The target was phosphoglycerate mutase, a glycolytic enzyme, from a bacterium of the Terrabacteria group. Its site comprised the end of a helix, the following loop and a nearby strand, and the binder was an 86-residue miniprotein.

Target sequence: MRLVLVRHGETAWNAGHRLQGDADVPMSDSGRAGVRALRPVLDVHGADHVVVSPLGRTRETAELLGLPTAGTDARWREAHLGEWTGRSVPDLPADRYAEWRAGRAAPPGGESFAELTERVLAGLADLPGEGTTVVVSHGGPIRIVLRHLVGLPPEKLVPVGPATLTVVDRSGALDRLHAYNIGGVRTAGAEPSE

Starting binder: GMDYKFVRRISDDILEVIDKDGEIFVIQVLEHYNEDGNLQLIALIYNEEGKIVDVVAYNEDMYEELLEYFDEEVAERIIELVEENL

Modelled complex:
């Protein structure tokens, strides 16, 4: 079984370093271009099953990738960040943000990291056991899945960027990372001639 | 101490190796884009439970970093695998 994790295309809030959470922020024009460039990279893996977060940016990402958008699954949406929505991380109390990341607190009016983890792992457990599954989601859920499946230490690699894919090959006994944070910029063997 | 060496090639990008204490690890070579946006080869070190315990980048420090886990012969074989994937 092959799991392909896609992070949606860039939004204006990504570019402005503002926390989005489950706010329905649309992709930017550069985000759409990045997703279109990702499509031939995704096509190498195929897609027997597709799961998409219900947020507009993930649904539009799936559409641009030629993937079906019926059958969204809310367990794959980004964290509900409550009062932190739209704010920059440096503008938050540093200890509060660190506590949320550690699973010890929730943003005011938001979802705890433990609640996010629980629903994402429940969504992961319900994925088909065979074929290639493409999941179109967000940075938070993808990080949770990689830590759970292969133990990826968060500080050892840069976080996955917008409009990238990451691939985990799952066998019944062992999971292995096959590709990490692969974008559409010239990663295929195609010549760049115009 | 006594050096126990076992290196078994699983595929073009995967070795199974034994460390200085007899523990089995799987080494997987992988490309990724680093923080500068440049393509870089890395070695993922998996324990017997299938969890990544370290990531070692292909650079001038790779040999020294691998010696934290493995003896010289195994570290050299890991670097050979990485270089075959350039």
């Amino acid at each position: 079984m092959r799991l392909v994790l896609v992070r949606h295309g860039e939004t204006a809030w990504n570019a402005g370093h503002r926390l989005q959470g489950d706010a329905d922020v649309p992709m930017s024009d550069s985000g759409r271009a990045g997703v279109r460039a990702l499509r031939p990279v995704l096509d190498v893996h195929g897609a027997d099953h597709v799961v998409v977060s219900p947020l507009g940016r993930t649904r539009e990402t799936a559409e641009l990738l030629g993937l079906p958008t019926a059958g969204t699954d809310a367990r794959w949406r980004e964290a509900h960040l409550g009062e932190w929505t739209g704010r920059s991380v440096p503008d938050l109390p540093a200890d509060r943000y660190a506590e949320w990341r550690a699973g010890r607190a929730a943003p005011p009016g938001g979802e705890s990291f433990a609640e996010l983890t629980e629903r994402v792992l429940a969504g992961l457990a319900d994925l088909p056991g065979e074929g290639t599954t493409v999941v179109v989601s967000h940075g938070g859920p993808i990080r949770i899945v990689l830590r759970h499946l292969v133990g990826l230490p968060p500080e050892k690699l840069v976080p996955v960027g917008p409009a990238t894919l990451t691939v985990v090959d799952r066998s019944g006994a062992l999971d292995r990372l096959h590709a990490y944070n692969i974008g559409g910029v010239r990663t295929a063997g195609a010549e760049p001639s115009e | 101490g006594m050096d126990y060496k076992f290196v078994r090639r699983i595929s073009d990008d995967i070795l199974e190796v034994i460390d200085k204490d007899g523990e089995i690890f799987v080494i997987q070579v992988l490309e990724h884009y680093n923080e500068d946006g440049n393509l870089q080869l890395i070695a993922l070190i998996y324990n017997e439970e299938g969890k990544i315990v370290d990531v070692v980048a292909y650079n001038e420090d790779m040999y020294e970093e691998l010696l934290e886990y493995f003896d010289e012969e195994v570290a050299e074989r890991i670097i050979e695998l990485v270089e075959e994937n350039l």

At the outset, the binder's sheet faced target Lys156, Leu157 and Arg176 to His178, while a binder loop lay along target His148 to Pro153. Each design was compared with the template, the best sequence up to that point. All structures and effects on binding were computed, not measured.

## Design 1: sheet and loop

Gln28Tyr, Leu30Lys, Gly50Phe and Lys51Arg together sharply decreased predicted affinity. No reliable pose emerged. In the template, binder Gln28 and Lys51 had hydrogen-bonded to the target backbone, and Leu30 had rested on target Leu177 and His178. Disturbing any of these could have contributed.

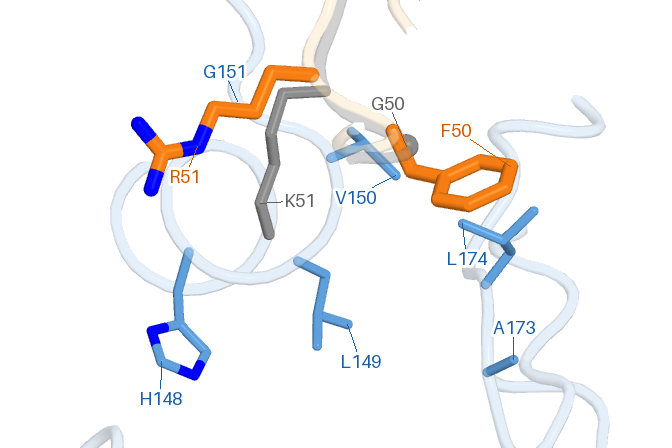
Gly50Phe and Lys51Arg on the template's pose near target His148 to Gly151, with old side chains gray, new ones orange and target residues blue. Each close-up shows one of several predicted models, with close polar atoms joined by dashes; some don't hold up in repeat predictions, and the text doesn't count them.

## Design 2: position 54

Asp54Phe weakened the modelled interaction. The aspartate had formed a salt bridge with target Lys156, whereas the uncharged ring found no lasting partner. Binder Ile52 also lost touch with target Pro153. A new contact between binder Glu35 and target Val158 apparently did not compensate.

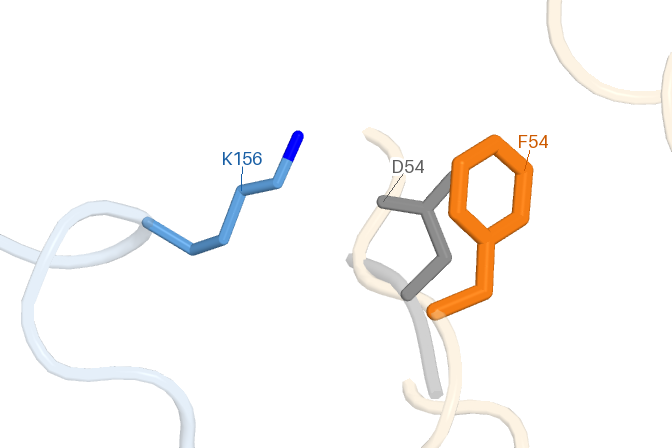
Asp54Phe beside target Lys156.

## Design 3: position 14

Ile14Asn was predicted to be neutral. The isoleucine had leaned on target Arg176, and the asparagine made no persistent contact, suggesting that this nonpolar packing contributed little.

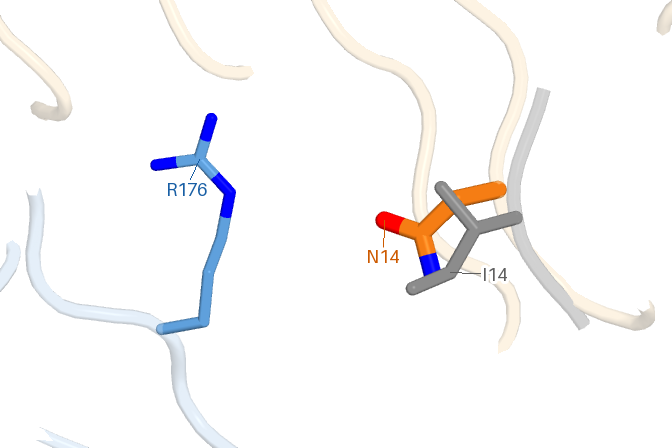
Ile14Asn beside target Arg176.

## Design 4: positions 33, 42, 49 and 52

With Tyr33Ile, Ile42Glu, Glu49Phe and Ile52Lys, the design was far less likely to bind, by the model. Its placement was uncertain. Binder Ile42 had covered target Leu157, and Ile52 had nestled against Val150, Leu152 and Pro153. Putting charges on these nonpolar surfaces was a plausible, though unisolated, cause.

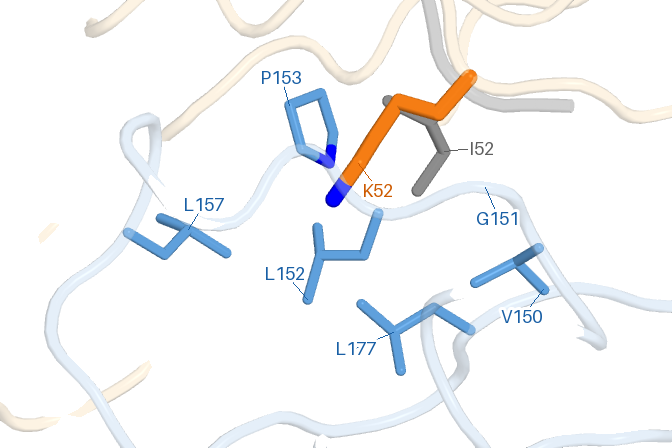
Ile52Lys on the template's pose near target Val150, Leu152 and Pro153.

## Design 5: positions 30, 31, 35 and 44

The combination of Leu30Asp, Glu31Asp, Glu35Gly and Leu44Glu was predicted to be strongly deleterious. The model could not dock it convincingly. Both binder leucines had packed against target Leu177, where carboxylates would probably shed water without finding a countercharge. The two glutamates had been peripheral.

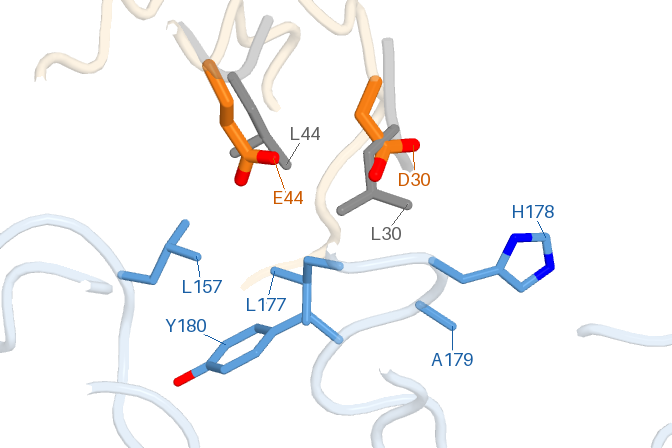
Leu30Asp and Leu44Glu on the template's pose near target Leu177 and His178.

## Design 6: position 51

Lys51Pro alone made the modelled interaction much weaker, leaving no dependable pose. The lysine had lain over target Val150 and Gly151 and hydrogen-bonded to the backbone of His148 and Leu149. A helix end exposes carbonyl oxygens that suit a positively charged donor. Proline could not supply one and may also have distorted the binder loop.

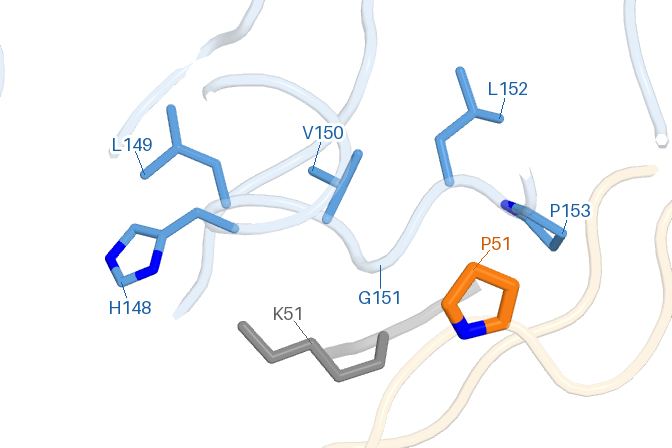
Lys51Pro on the template's pose near target His148 to Pro153.

## Design 7: positions 31, 46, 49 and 51

Glu31Asp, Tyr46Phe, Glu49Gln and Lys51Leu were together expected to reduce affinity greatly. No trustworthy complex was obtained. The binder lost the Tyr46 hydroxyl and the Lys51 amine, both suited to bonding with the target backbone, but their effects could not be separated here.

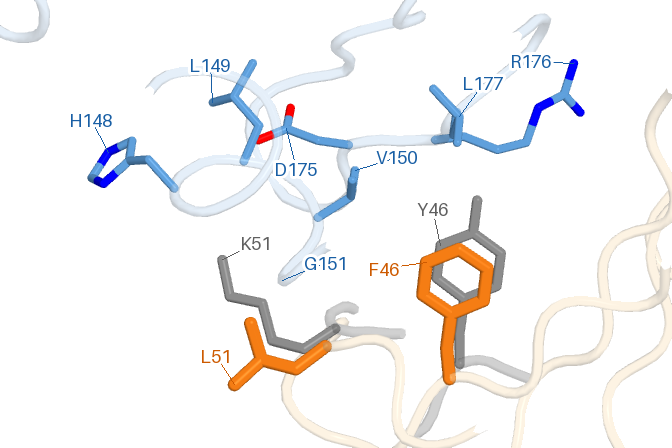
Lys51Leu and Tyr46Phe near target His148 to Gly151 and Asp175 to Leu177.

## Design 8: position 52

Predicted affinity fell steeply with Ile52Leu, and the pose became uncertain. The isoleucine had made a backbone-to-backbone hydrogen bond with target Val150 while fitting against Val150, Leu152 and Pro153. Leucine is similarly hydrophobic but branches one carbon farther out, so shape or backbone preference probably mattered.

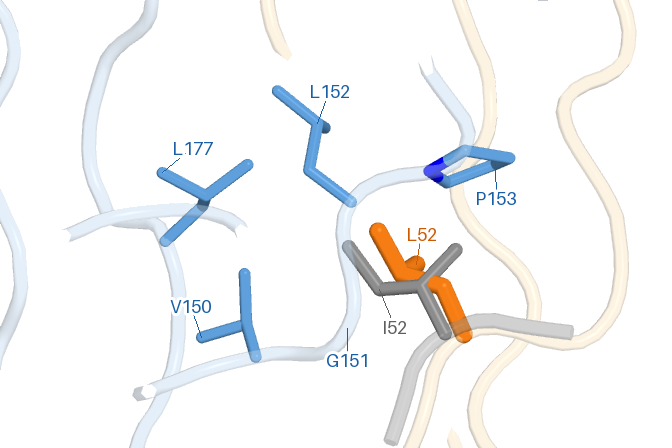
Ile52Leu near target Val150, Leu152 and Pro153.

## Design 9: position 28

Gln28Asp was predicted to be deleterious. The glutamine had hydrogen-bonded to the backbone of target Leu177, which the aspartate only grazed, perhaps because it was shorter and lacked a donor. Binder His32 also lost its packing on target Leu157.

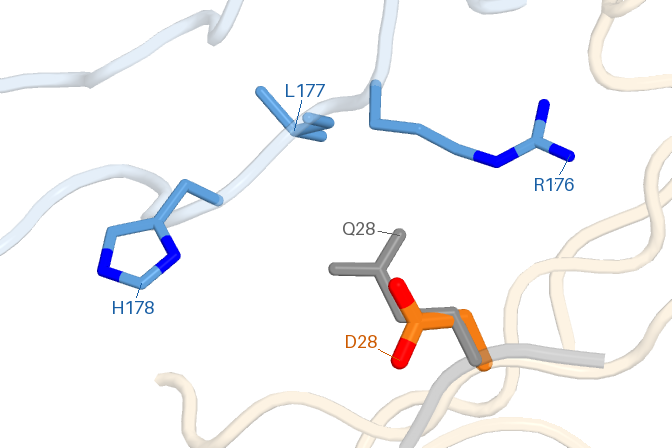
Gln28Asp near target Arg176, Leu177 and His178.

## Design 10: positions 14, 31, 48 and 52

Ile14Val, Glu31Ser, Glu48Ala and Ile52Gly left the binder much less likely to bind, by the model. No credible pose was found. Suspicion fell on glycine, which removed the side chain that had fitted against target Val150, Leu152 and Pro153, although the other changes were not excluded.

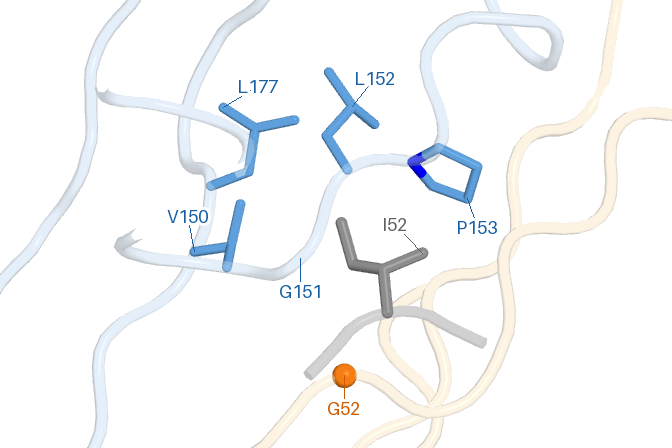
Ile52Gly on the template's pose near target Val150, Leu152 and Pro153.

## Design 11: positions 33, 49, 54 and 55

The modelled interaction became weaker with Tyr33Trp, Glu49Met, Asp54Thr and Val55Ala. Unlike the loosely engaged tyrosine, binder Trp33 packed against target Thr164, Gly183 and Arg186 and made a backbone hydrogen bond to Asn181. However, binder Thr54 lacked the salt bridge to target Lys156, and residue 55 shifted from Lys156 to Leu157. Losses around Lys156 may have outweighed the added contacts.

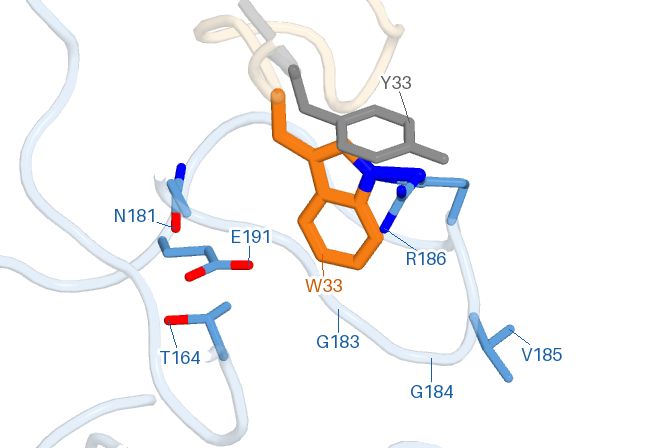
Tyr33Trp near target Thr164, Asn181, Gly183 and Arg186.

## Design 12: positions 32, 33, 46 and 49

Introducing His32Leu, Tyr33His, Tyr46Arg and Glu49Lys caused a large decrease in predicted affinity. The binder had no well-defined placement. Its His32 had packed on target Leu157, and its Tyr46 on Val150 and Arg176. Besides altering that packing, the changes may have brought unfavorable positive charge near Arg176.

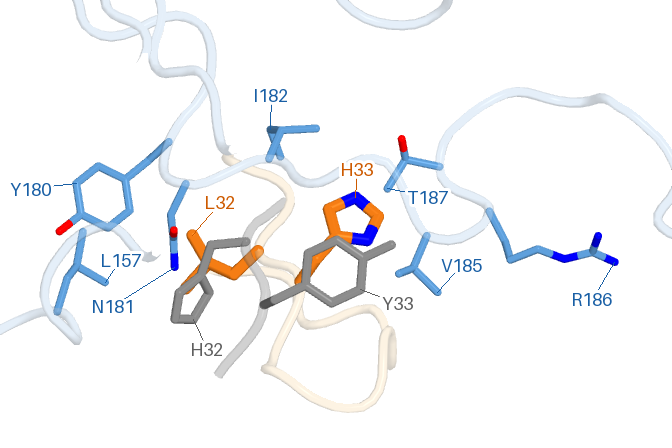
Tyr33His and His32Leu on the template's pose near target Leu157, Asn181 and Arg186.

## Design 13: positions 31, 33, 71 and 79

Glu31Pro, Tyr33Phe, Asp71Ser and Ile79Val together increased predicted affinity, and this design became the template. Binder Pro31 and Phe33, like their predecessors, only brushed the target, while residues 71 and 79 made no steady contact. Binder Glu35 gained packing on target Val158, but that had also appeared in designs predicted to be weaker. The contacts did not explain the gain.

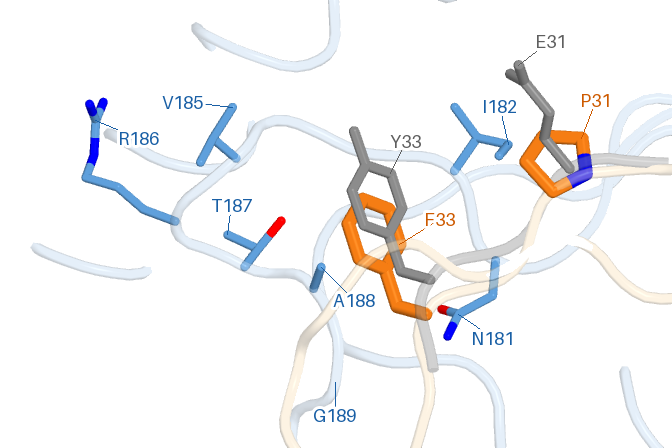
Tyr33Phe and Glu31Pro near target Asn181, Ile182 and Arg186.

## Design 14: position 14

Ile14Glu was expected to enhance affinity and was carried forward. In the template, the isoleucine no longer had a stable contact, and the glutamate only just reached target Arg176. Since neutral asparagine had earlier made no appreciable difference, charge attraction was a reasonable inference, although no salt bridge was seen in this design.

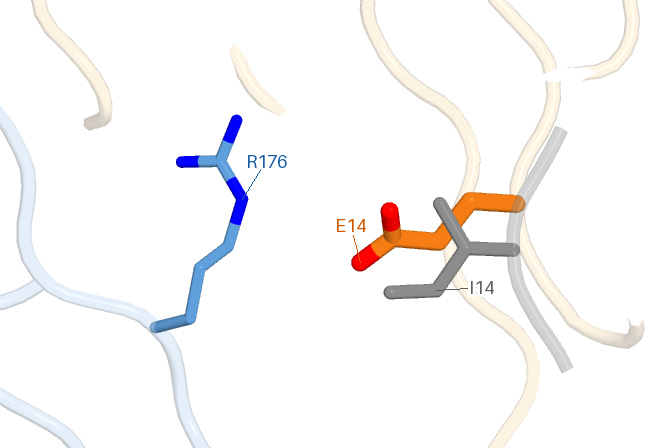
Ile14Glu beside target Arg176.

## Design 15: the amino terminus

Gly1Ser left predicted affinity essentially unchanged and was not retained. Neither residue engaged the target, consistent with a terminus outside the interface.

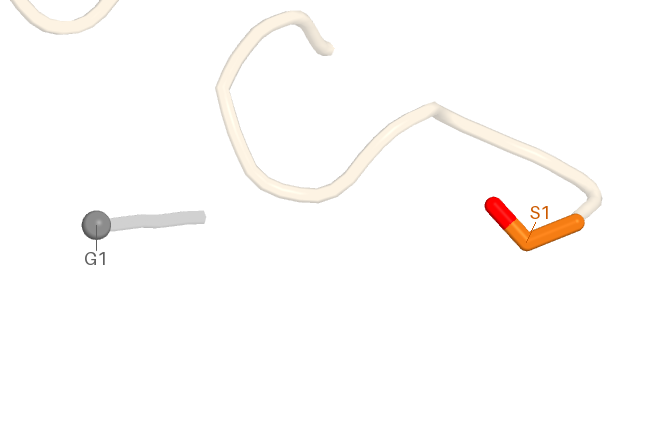
Gly1Ser, with the template laid onto the new pose and no target residue close enough to draw.

## Design 16: position 46

Tyr46Phe was predicted to be highly deleterious. The tyrosine had packed on target Arg176 and hydrogen-bonded to the backbone of Leu177. Phenylalanine lost that bond and merely skimmed the surface, suggesting that the hydroxyl had held the ring in place. A new salt bridge from binder Glu14 to target Arg176 did not offset the loss.

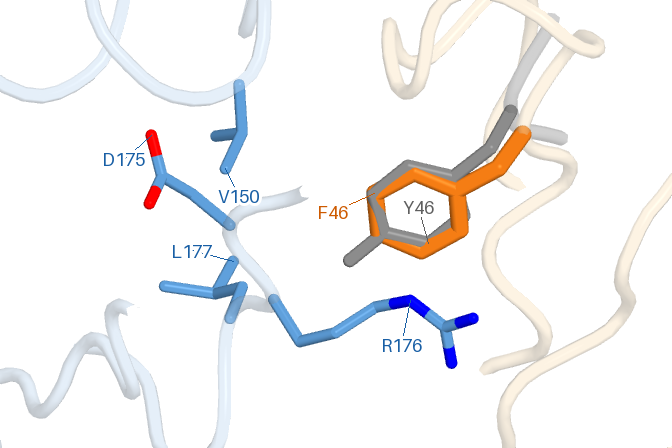
Tyr46Phe near target Val150, Asp175, Arg176 and Leu177.

## What the predictions favored

Design 14 was the best overall, carrying Ile14Glu, Glu31Pro, Tyr33Phe, Asp71Ser and Ile79Val. It had a confidently modelled interface and higher predicted affinity than the starting binder.

Final binder: GMDYKFVRRISDDELEVIDKDGEIFVIQVLPHFNEDGNLQLIALIYNEEGKIVDVVAYNEDMYEELLEYFSEEVAERIVELVEENL

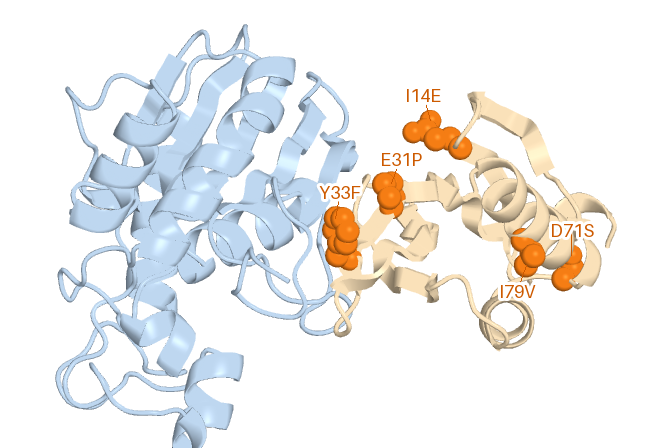
The final complex, with the target pale blue, the binder pale orange and side chains that differ from the start as orange spheres.

The predictions favored polar side chains that reached the target backbone: binder Gln28 and Tyr46 at target Leu177, and binder Lys51 at the helix end. They also favored isoleucine, even over leucine, at binder position 52, against target Val150, Leu152 and Pro153. Acidic residues suited the target's positive charges, with binder Asp54 at Lys156 and Glu14 near Arg176.

Binder Leu30, Ile42 and Leu44 provided nonpolar cover for target Leu157 and Leu177, although they were changed only in groups. The features to avoid, by the model, were charges on that hydrophobic patch, altered shape at position 52, and loss of the hydrogen bonds to the target backbone or the salt bridge to Lys156, even in exchange for more contact at the rim.